The binder covers a largely hydrophobic surface on a DUF6151 family protein from Ruegeria, where a helical stretch rich in methionine, leucine and aromatic residues lies beside strands and more polar loops.

Target sequence: MAGRDLAFGCACGKLRGVVRGVSPRNGARVDCYCKDCQAFARHLGADHILDENGGTAIYQTLPARLELTKGVENLACLRLTPKGTYRWYAKCCNTPLANTGGPKLRFVGTLLAGYKDGEMAQVMGAPTAVVNVGETAAAAGVKARGMKGLVMSILWRHFKAGFKARDRESPFFDAAGKPVVPPELAPRT

The starting design is a 64-residue minibinder: SFLEFLLRAAKRMPAEELKESFDWLKNQFNDFSKETLDQFDFVLEKAIDKDNGNPEFFDKLFGD

Modelled complex:
Amino acid sequence: MAGRDLAFGCACGKLRGVVRGVSPRNGARVDCYCKDCQAFARHLGADHILDENGGTAIYQTLPARLELTKGVENLACLRLTPKGTYRWYAKCCNTPLANTGGPKLRFVGTLLAGYKDGEMAQVMGAPTAVVNVGETAAAAGVKARGMKGLVMSILWRHFKAGFKARDRESPFFDAAGKPVVPPELAPRT
Amino acid sequence: SFLEFLLRAAKRMPAEELKESFDWLKNQFNDFSKETLDQFDFVLEKAIDKDNGNPEFFDKLFGD
């Protein structure tokens, strides 16, 4: 049950929040090498958040653990395809912040760009899952691992959250299931 | 096992919710093997059967 509450927000400080109870029980540290995560960063001019091999560092958890406390008017959303992942960012400074599925899916991938340097590593250590490793990253020595364990933990947390109304809450979707900010369609090119 | 975990999830969740979760996972992970994708399809088929009033597969597997 214990964990640490970590400050979460954009680079310029206008959009602020907290991710509560960060711990290995409540989430997973993931490095994702998929092209869509890379495209999200590139669209925002935020390529600096990617590692040298194009990976995006993520803490995956329940949306209910993330609270946005100040500057919420700076929240924006894009999707790379009309049915794709909701990709949330701070429009004040173009900080990429989070990835979600639709309103019923109790899943958020929070990006390490939203945490203070070193805090997530202090709590969670190294990633336990490295996923979507393509040929380029593999040639550079990146080794895929932990995907099935991650999937099981995502589904387990999603299922468990169904028993408590508090755990079903999200800062990204309203009670009717509508995104709190209309998504912009931003195709990869 | 991974398949056994998926089947336990399918017993507990409405098929529509499971389908949304599986579709999203398939979009997030491009390195699922064909075997794993077939397992997703199989599990979803059984969840649909359950929600349509045909829980016999789950009764055999878990309920004996």

Its first two helices and the following loop form the interface. Each candidate alters the template, the best design so far, and replaces it only if predicted to bind better. All structures and binding outcomes come from computational prediction, not measurement.

## Candidate 1: S21I

Relative to the starting template, S21I is predicted to make a better binder. In helix 2, Ser21 only grazes the target's Leu105, Leu155 and His158, whereas isoleucine rests against Leu155 and His158. The added nonpolar surface probably outweighs the loss of binder Glu17's salt bridge to target Arg106 and of some packing by binder Leu25. The change is kept.

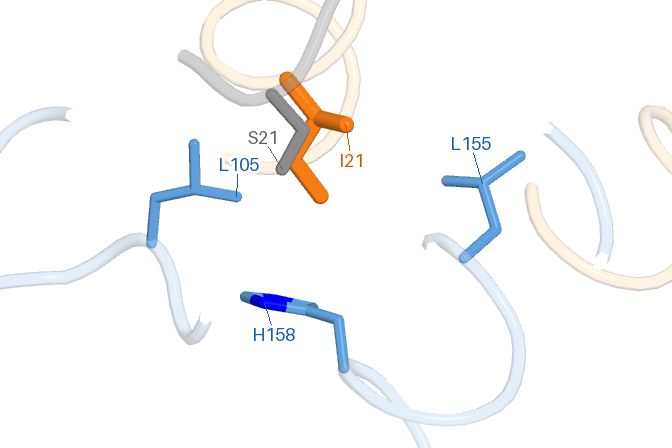
S21I, with the old side chain gray, the new one orange, and target Leu105, Leu155 and His158 blue. These views use one predicted model apiece and draw its polar contacts as dashes; only those that persist from model to model count as bonds in the text.

## Candidate 2: F2N and E17N

In silico, the affinity of the F2N/E17N variant declines relative to the template. In helix 1, Phe2 spans target Lys148, Val151 and Met152, but asparagine retains only Met152. In helix 2, Asn17 loses glutamate's hydrogen bond to target His158. Either loss could be responsible.

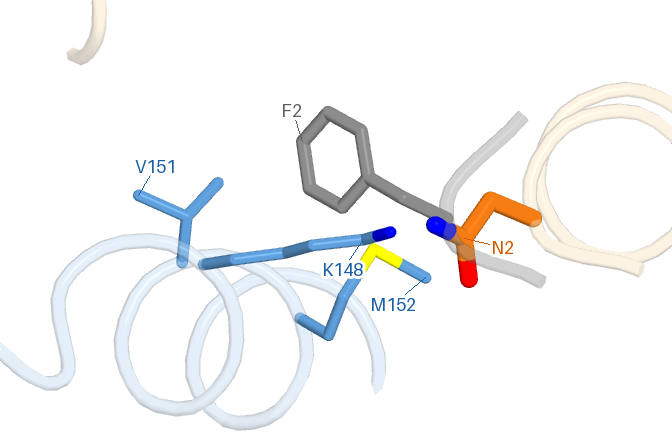
F2N beside target Lys148, Val151 and Met152.

## Candidate 3: F2L

In the F2L variant, predicted recognition of the target is poorer than in the template. Leucine also keeps target Met152 while losing Lys148 and Val151. This isolated change suggests that hydrophobicity is not enough here without the reach of the aromatic ring.

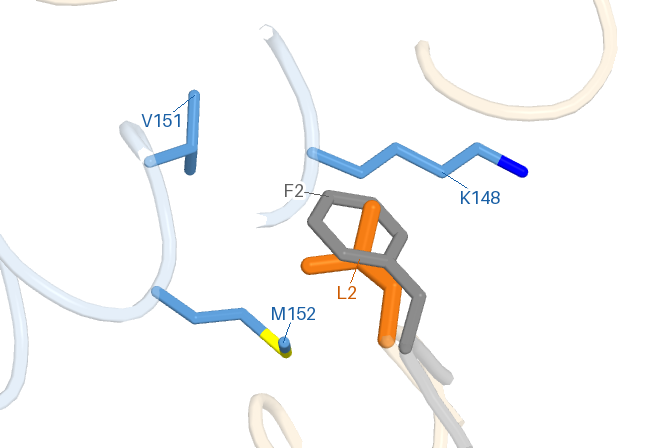
F2L with target Lys148, Val151 and Met152.

## Candidate 4: N30K

The computed affinity with N30K roughly equals that of the template. This loop residue hydrogen-bonds to target Asn132 through its backbone, so lysine preserves the bond. The packing it loses against Asn132 appears dispensable.

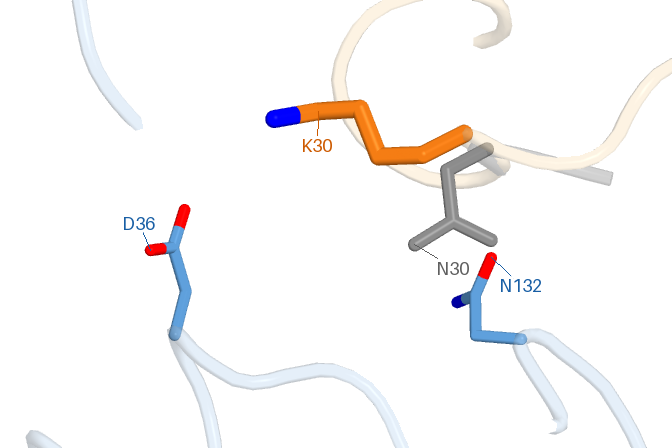
N30K near target Asp36 and Asn132.

## Candidate 5: L25H

In the L25H variant, the modelled association with the target is weaker than in the template. Leu25, in helix 2, lightly brushes target Val151 and Ile154. Histidine meets Val151 more fully, and binder Glu17 regains its salt bridge, but a polar ring probably pays a desolvation cost among these nonpolar neighbours.

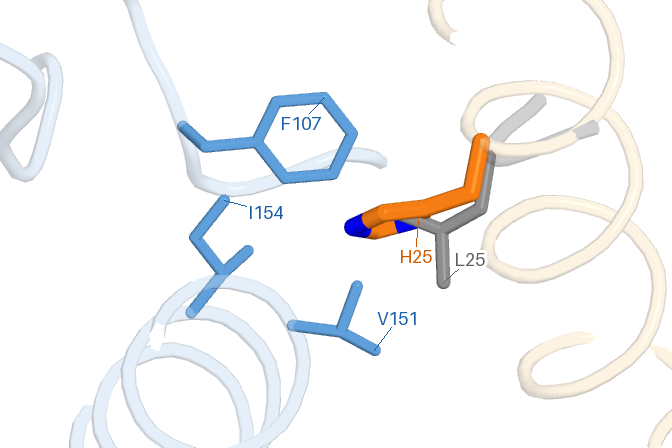
L25H with target Phe107, Val151 and Ile154.

## Candidate 6: N27Q and Q28I

Together, N27Q and Q28I make a better predicted binder than the template. At the end of helix 2, Asn27 scarcely reaches target Thr85, while the longer glutamine hydrogen-bonds to the backbone of target Lys83. Ile28 trades a hydrogen bond to Thr85 for nonpolar contact with target Phe107 and preserves the backbone bond to Asn132.

Elsewhere, binder Met13 and Glu20 gain contacts, and the Glu17 salt bridge returns. Both changes are kept, although their separate contributions are unknown.

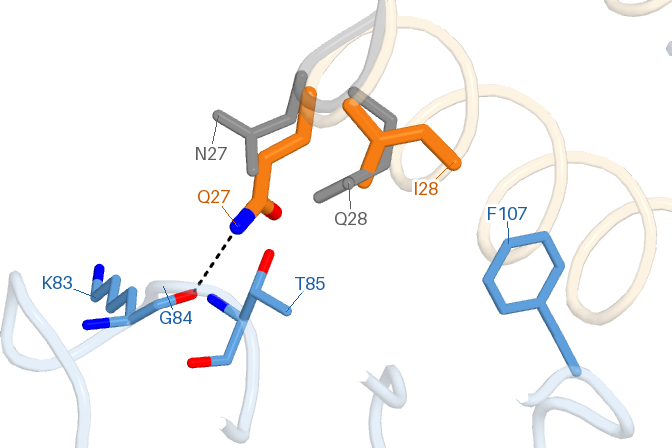
N27Q and Q28I with target Lys83, Gly84, Thr85 and Phe107.

## Candidate 7: R12K

In silico, the R12K variant's affinity is on par with the template's. Both side chains lean from helix 1 onto target Phe159, suggesting that either long, positively charged residue serves.

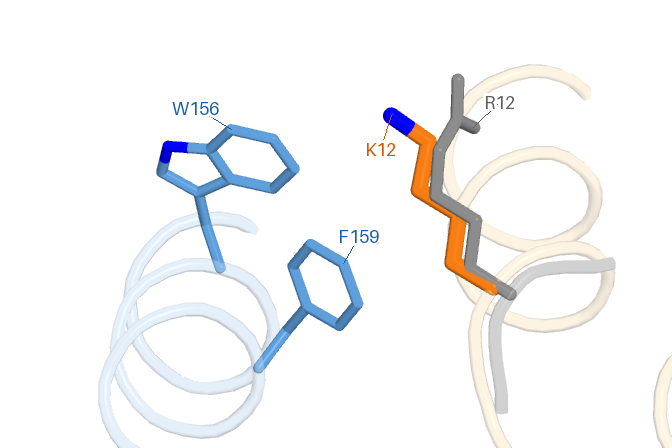
R12K beside target Trp156 and Phe159.

## Candidate 8: D31M

With D31M, predicted recognition of the target falls below the template's. Methionine stays against target Asn132 but cannot reproduce aspartate's hydrogen bond to its backbone, which may anchor the binder's loop. The contacts recently gained by binder Met13, Glu17 and Glu20 also disappear.

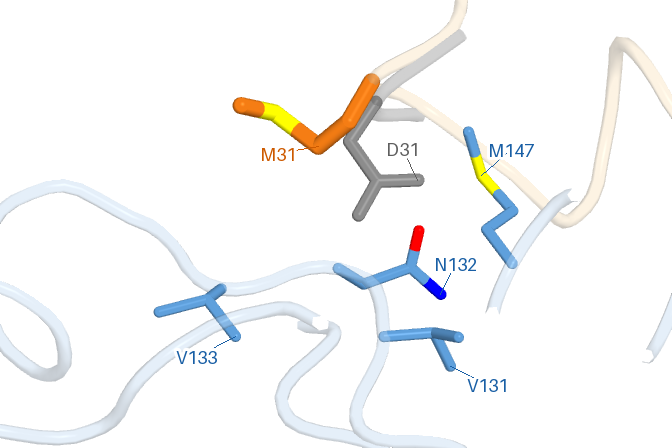
D31M with target Val131, Asn132, Val133 and Met147.

## Candidate 9: F5W

The expected affinity with F5W about matches the template's. From helix 1, either ring lies against target Met152, Leu155 and Trp156. The larger indole finds no new partner, which may explain why its bulk brings no advantage.

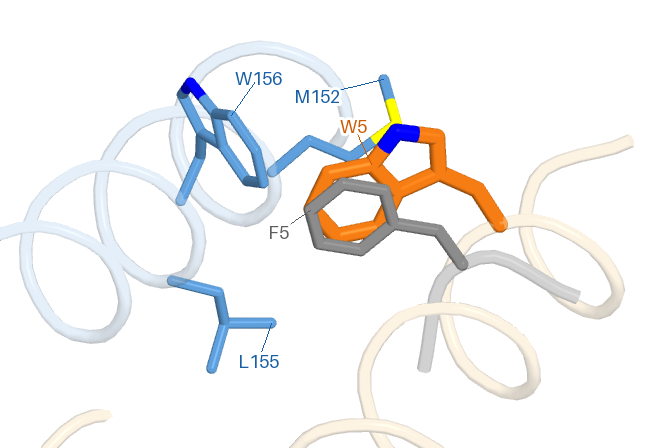
F5W beside target Met152, Leu155 and Trp156.

## Candidate 10: F2I and D31L

In the F2I/D31L variant, modelled binding is far weaker than in the template. Ile2 loses target Lys148 and Val151, keeping only Met152. Leu31 gains contact with target Val133 but forfeits the hydrogen bond to the Asn132 backbone. Both losses echo earlier single changes, so they plausibly add up.

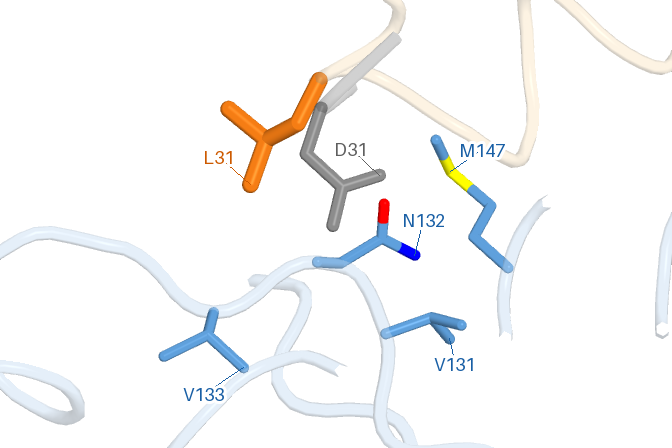
D31L with target Val131, Asn132, Val133 and Met147.

## Candidate 11: L6E

Relative to the template, L6E is predicted to make a poorer binder. Leu6, in helix 1, only skims target Leu155, and glutamate has no persistent partner. The contacts do not explain the decline, though a charge beside this hydrophobic surface may be unfavourable.

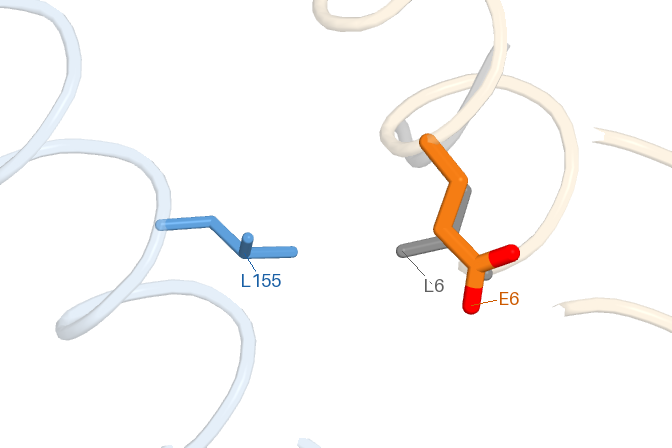
L6E near target Leu155.

## Candidate 12: L3K

The L3K variant's computed affinity is about level with the template's. Neither residue at this helix 1 position makes lasting contact with the target, consistent with its tolerance of a charge.

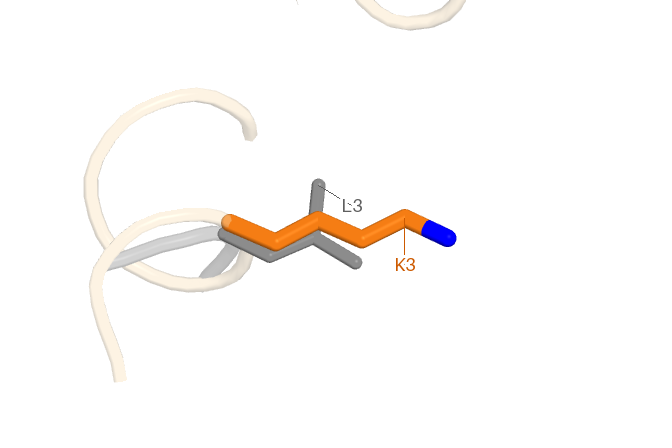
L3K, with no target residue close enough to be drawn.

## Candidate 13: A9L and W24F

With A9L and W24F, predicted recognition of the target improves over the template. Ala9 in helix 1 has no stable contact, whereas leucine reaches target Leu155 and Phe159, extending the hydrophobic coverage. In helix 2, Phe24 gives up tryptophan's contact with target Thr85 but retains Thr100, Gly101, Leu105 and Phe107. Binder Leu25, Phe29 and Asp31 also gain contacts. The benefit cannot be assigned to either change alone, and both are kept.

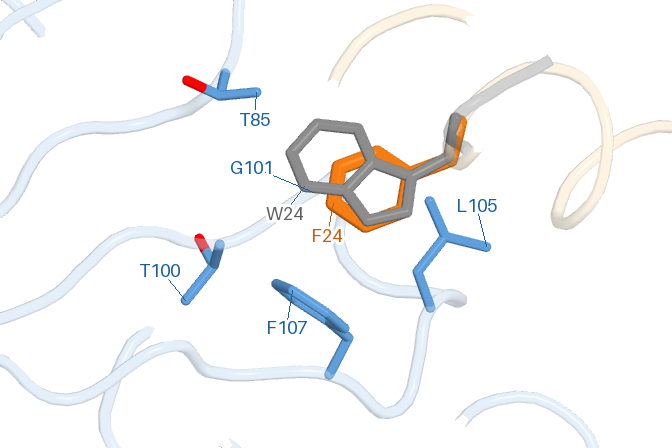
W24F with target Thr85, Thr100, Gly101, Leu105 and Phe107.

## Candidate 14: F29Y and T36A

The predicted affinity conferred by F29Y and T36A roughly equals the template's. In the loop, Tyr29 keeps phenylalanine's contacts with target Val131, Met147, Leu150 and Ile154, losing Val151. In helix 3, Ala36 drops a marginal contact with target Lys148. The preserved aromatic packing may account for the similar result.

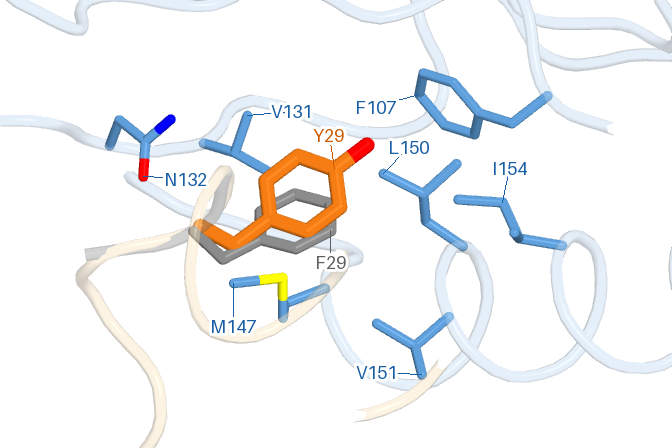
F29Y among target Val131, Met147, Leu150, Val151 and Ile154.

## Candidate 15: F22Q and F24H

In the F22Q/F24H variant, the modelled hold on the target is weaker than in the template. Gln22 loses phenylalanine's contact with target Leu155, while His24 keeps Gly101, Leu105 and Phe107 but loses Thr100. Both changes make helix 2 more polar where it meets nonpolar surface, and either could cause the decline.

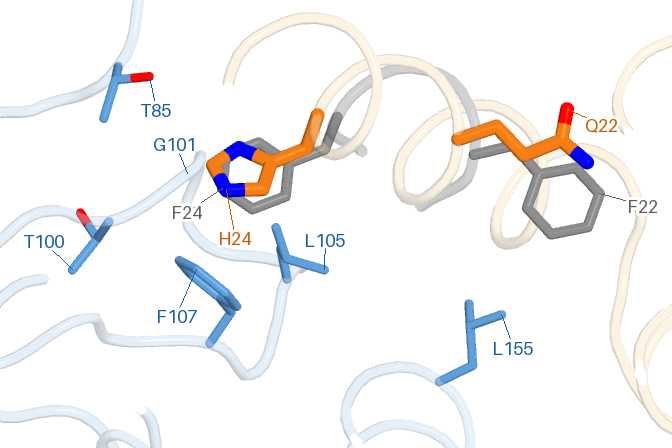
F22Q and F24H with target Thr100, Gly101, Leu105, Phe107 and Leu155.

## Candidate 16: N30H

N30H is predicted to make a binder about equivalent to the template. Histidine preserves both the backbone hydrogen bond and the packing with target Asn132. As with lysine, the main chain seems to be what matters at this loop position.

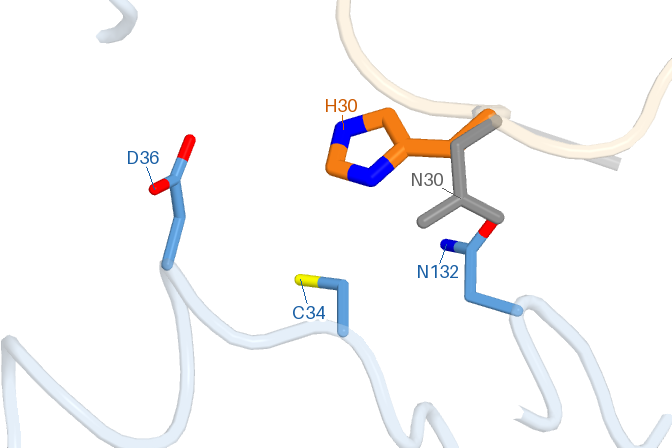
N30H near target Cys34, Asp36 and Asn132.

## The resulting design

The best design is candidate 13, which carries A9L, S21I, W24F, N27Q and Q28I. It is predicted to bind far better than the starting design, and its interface is modelled with confidence.

Final sequence: SFLEFLLRLAKRMPAEELKEIFDFLKQIFNDFSKETLDQFDFVLEKAIDKDNGNPEFFDKLFGD

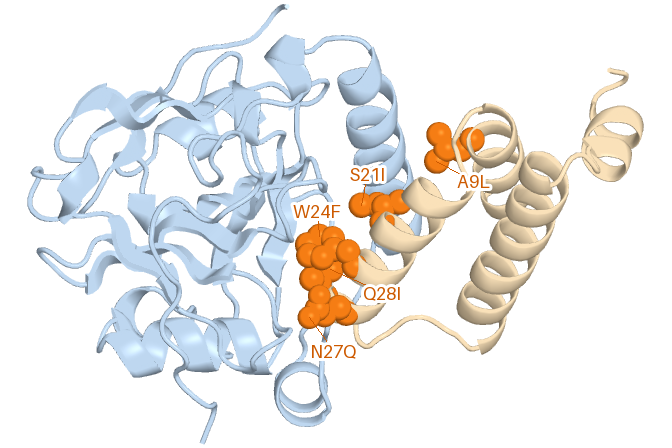
The final complex, with the target pale blue, the binder pale orange and the side chains that differ from the start as orange spheres.

The predictions favour broad hydrophobic coverage of the target's helical surface from Met147 to Phe159. On the binder, this means phenylalanine at position 2, aromatic rings at 5 and 29, isoleucine at 21 and leucine at 25, with Leu9, Phe22 and Phe32 also in contact. On the adjoining strand and loops, Phe24 and Ile28 meet target Phe107, while Gln27 bonds to the target's Lys83 backbone. The evidence for positions 9, 22, 24, 27, 28 and 29 comes only from paired changes, and position 32 is untested.

Around target Asn132, the predictions favour keeping the hydrogen bond from binder Asp31 and the backbone bonds from positions 28 and 30. Binder positions 3, 12 and 30 tolerate the replacements tried. The changes to avoid are smaller, nonaromatic residues at 2, hydrophobic residues at 31, glutamate at 6, histidine at 25, and polar replacements at 22 and 24 together.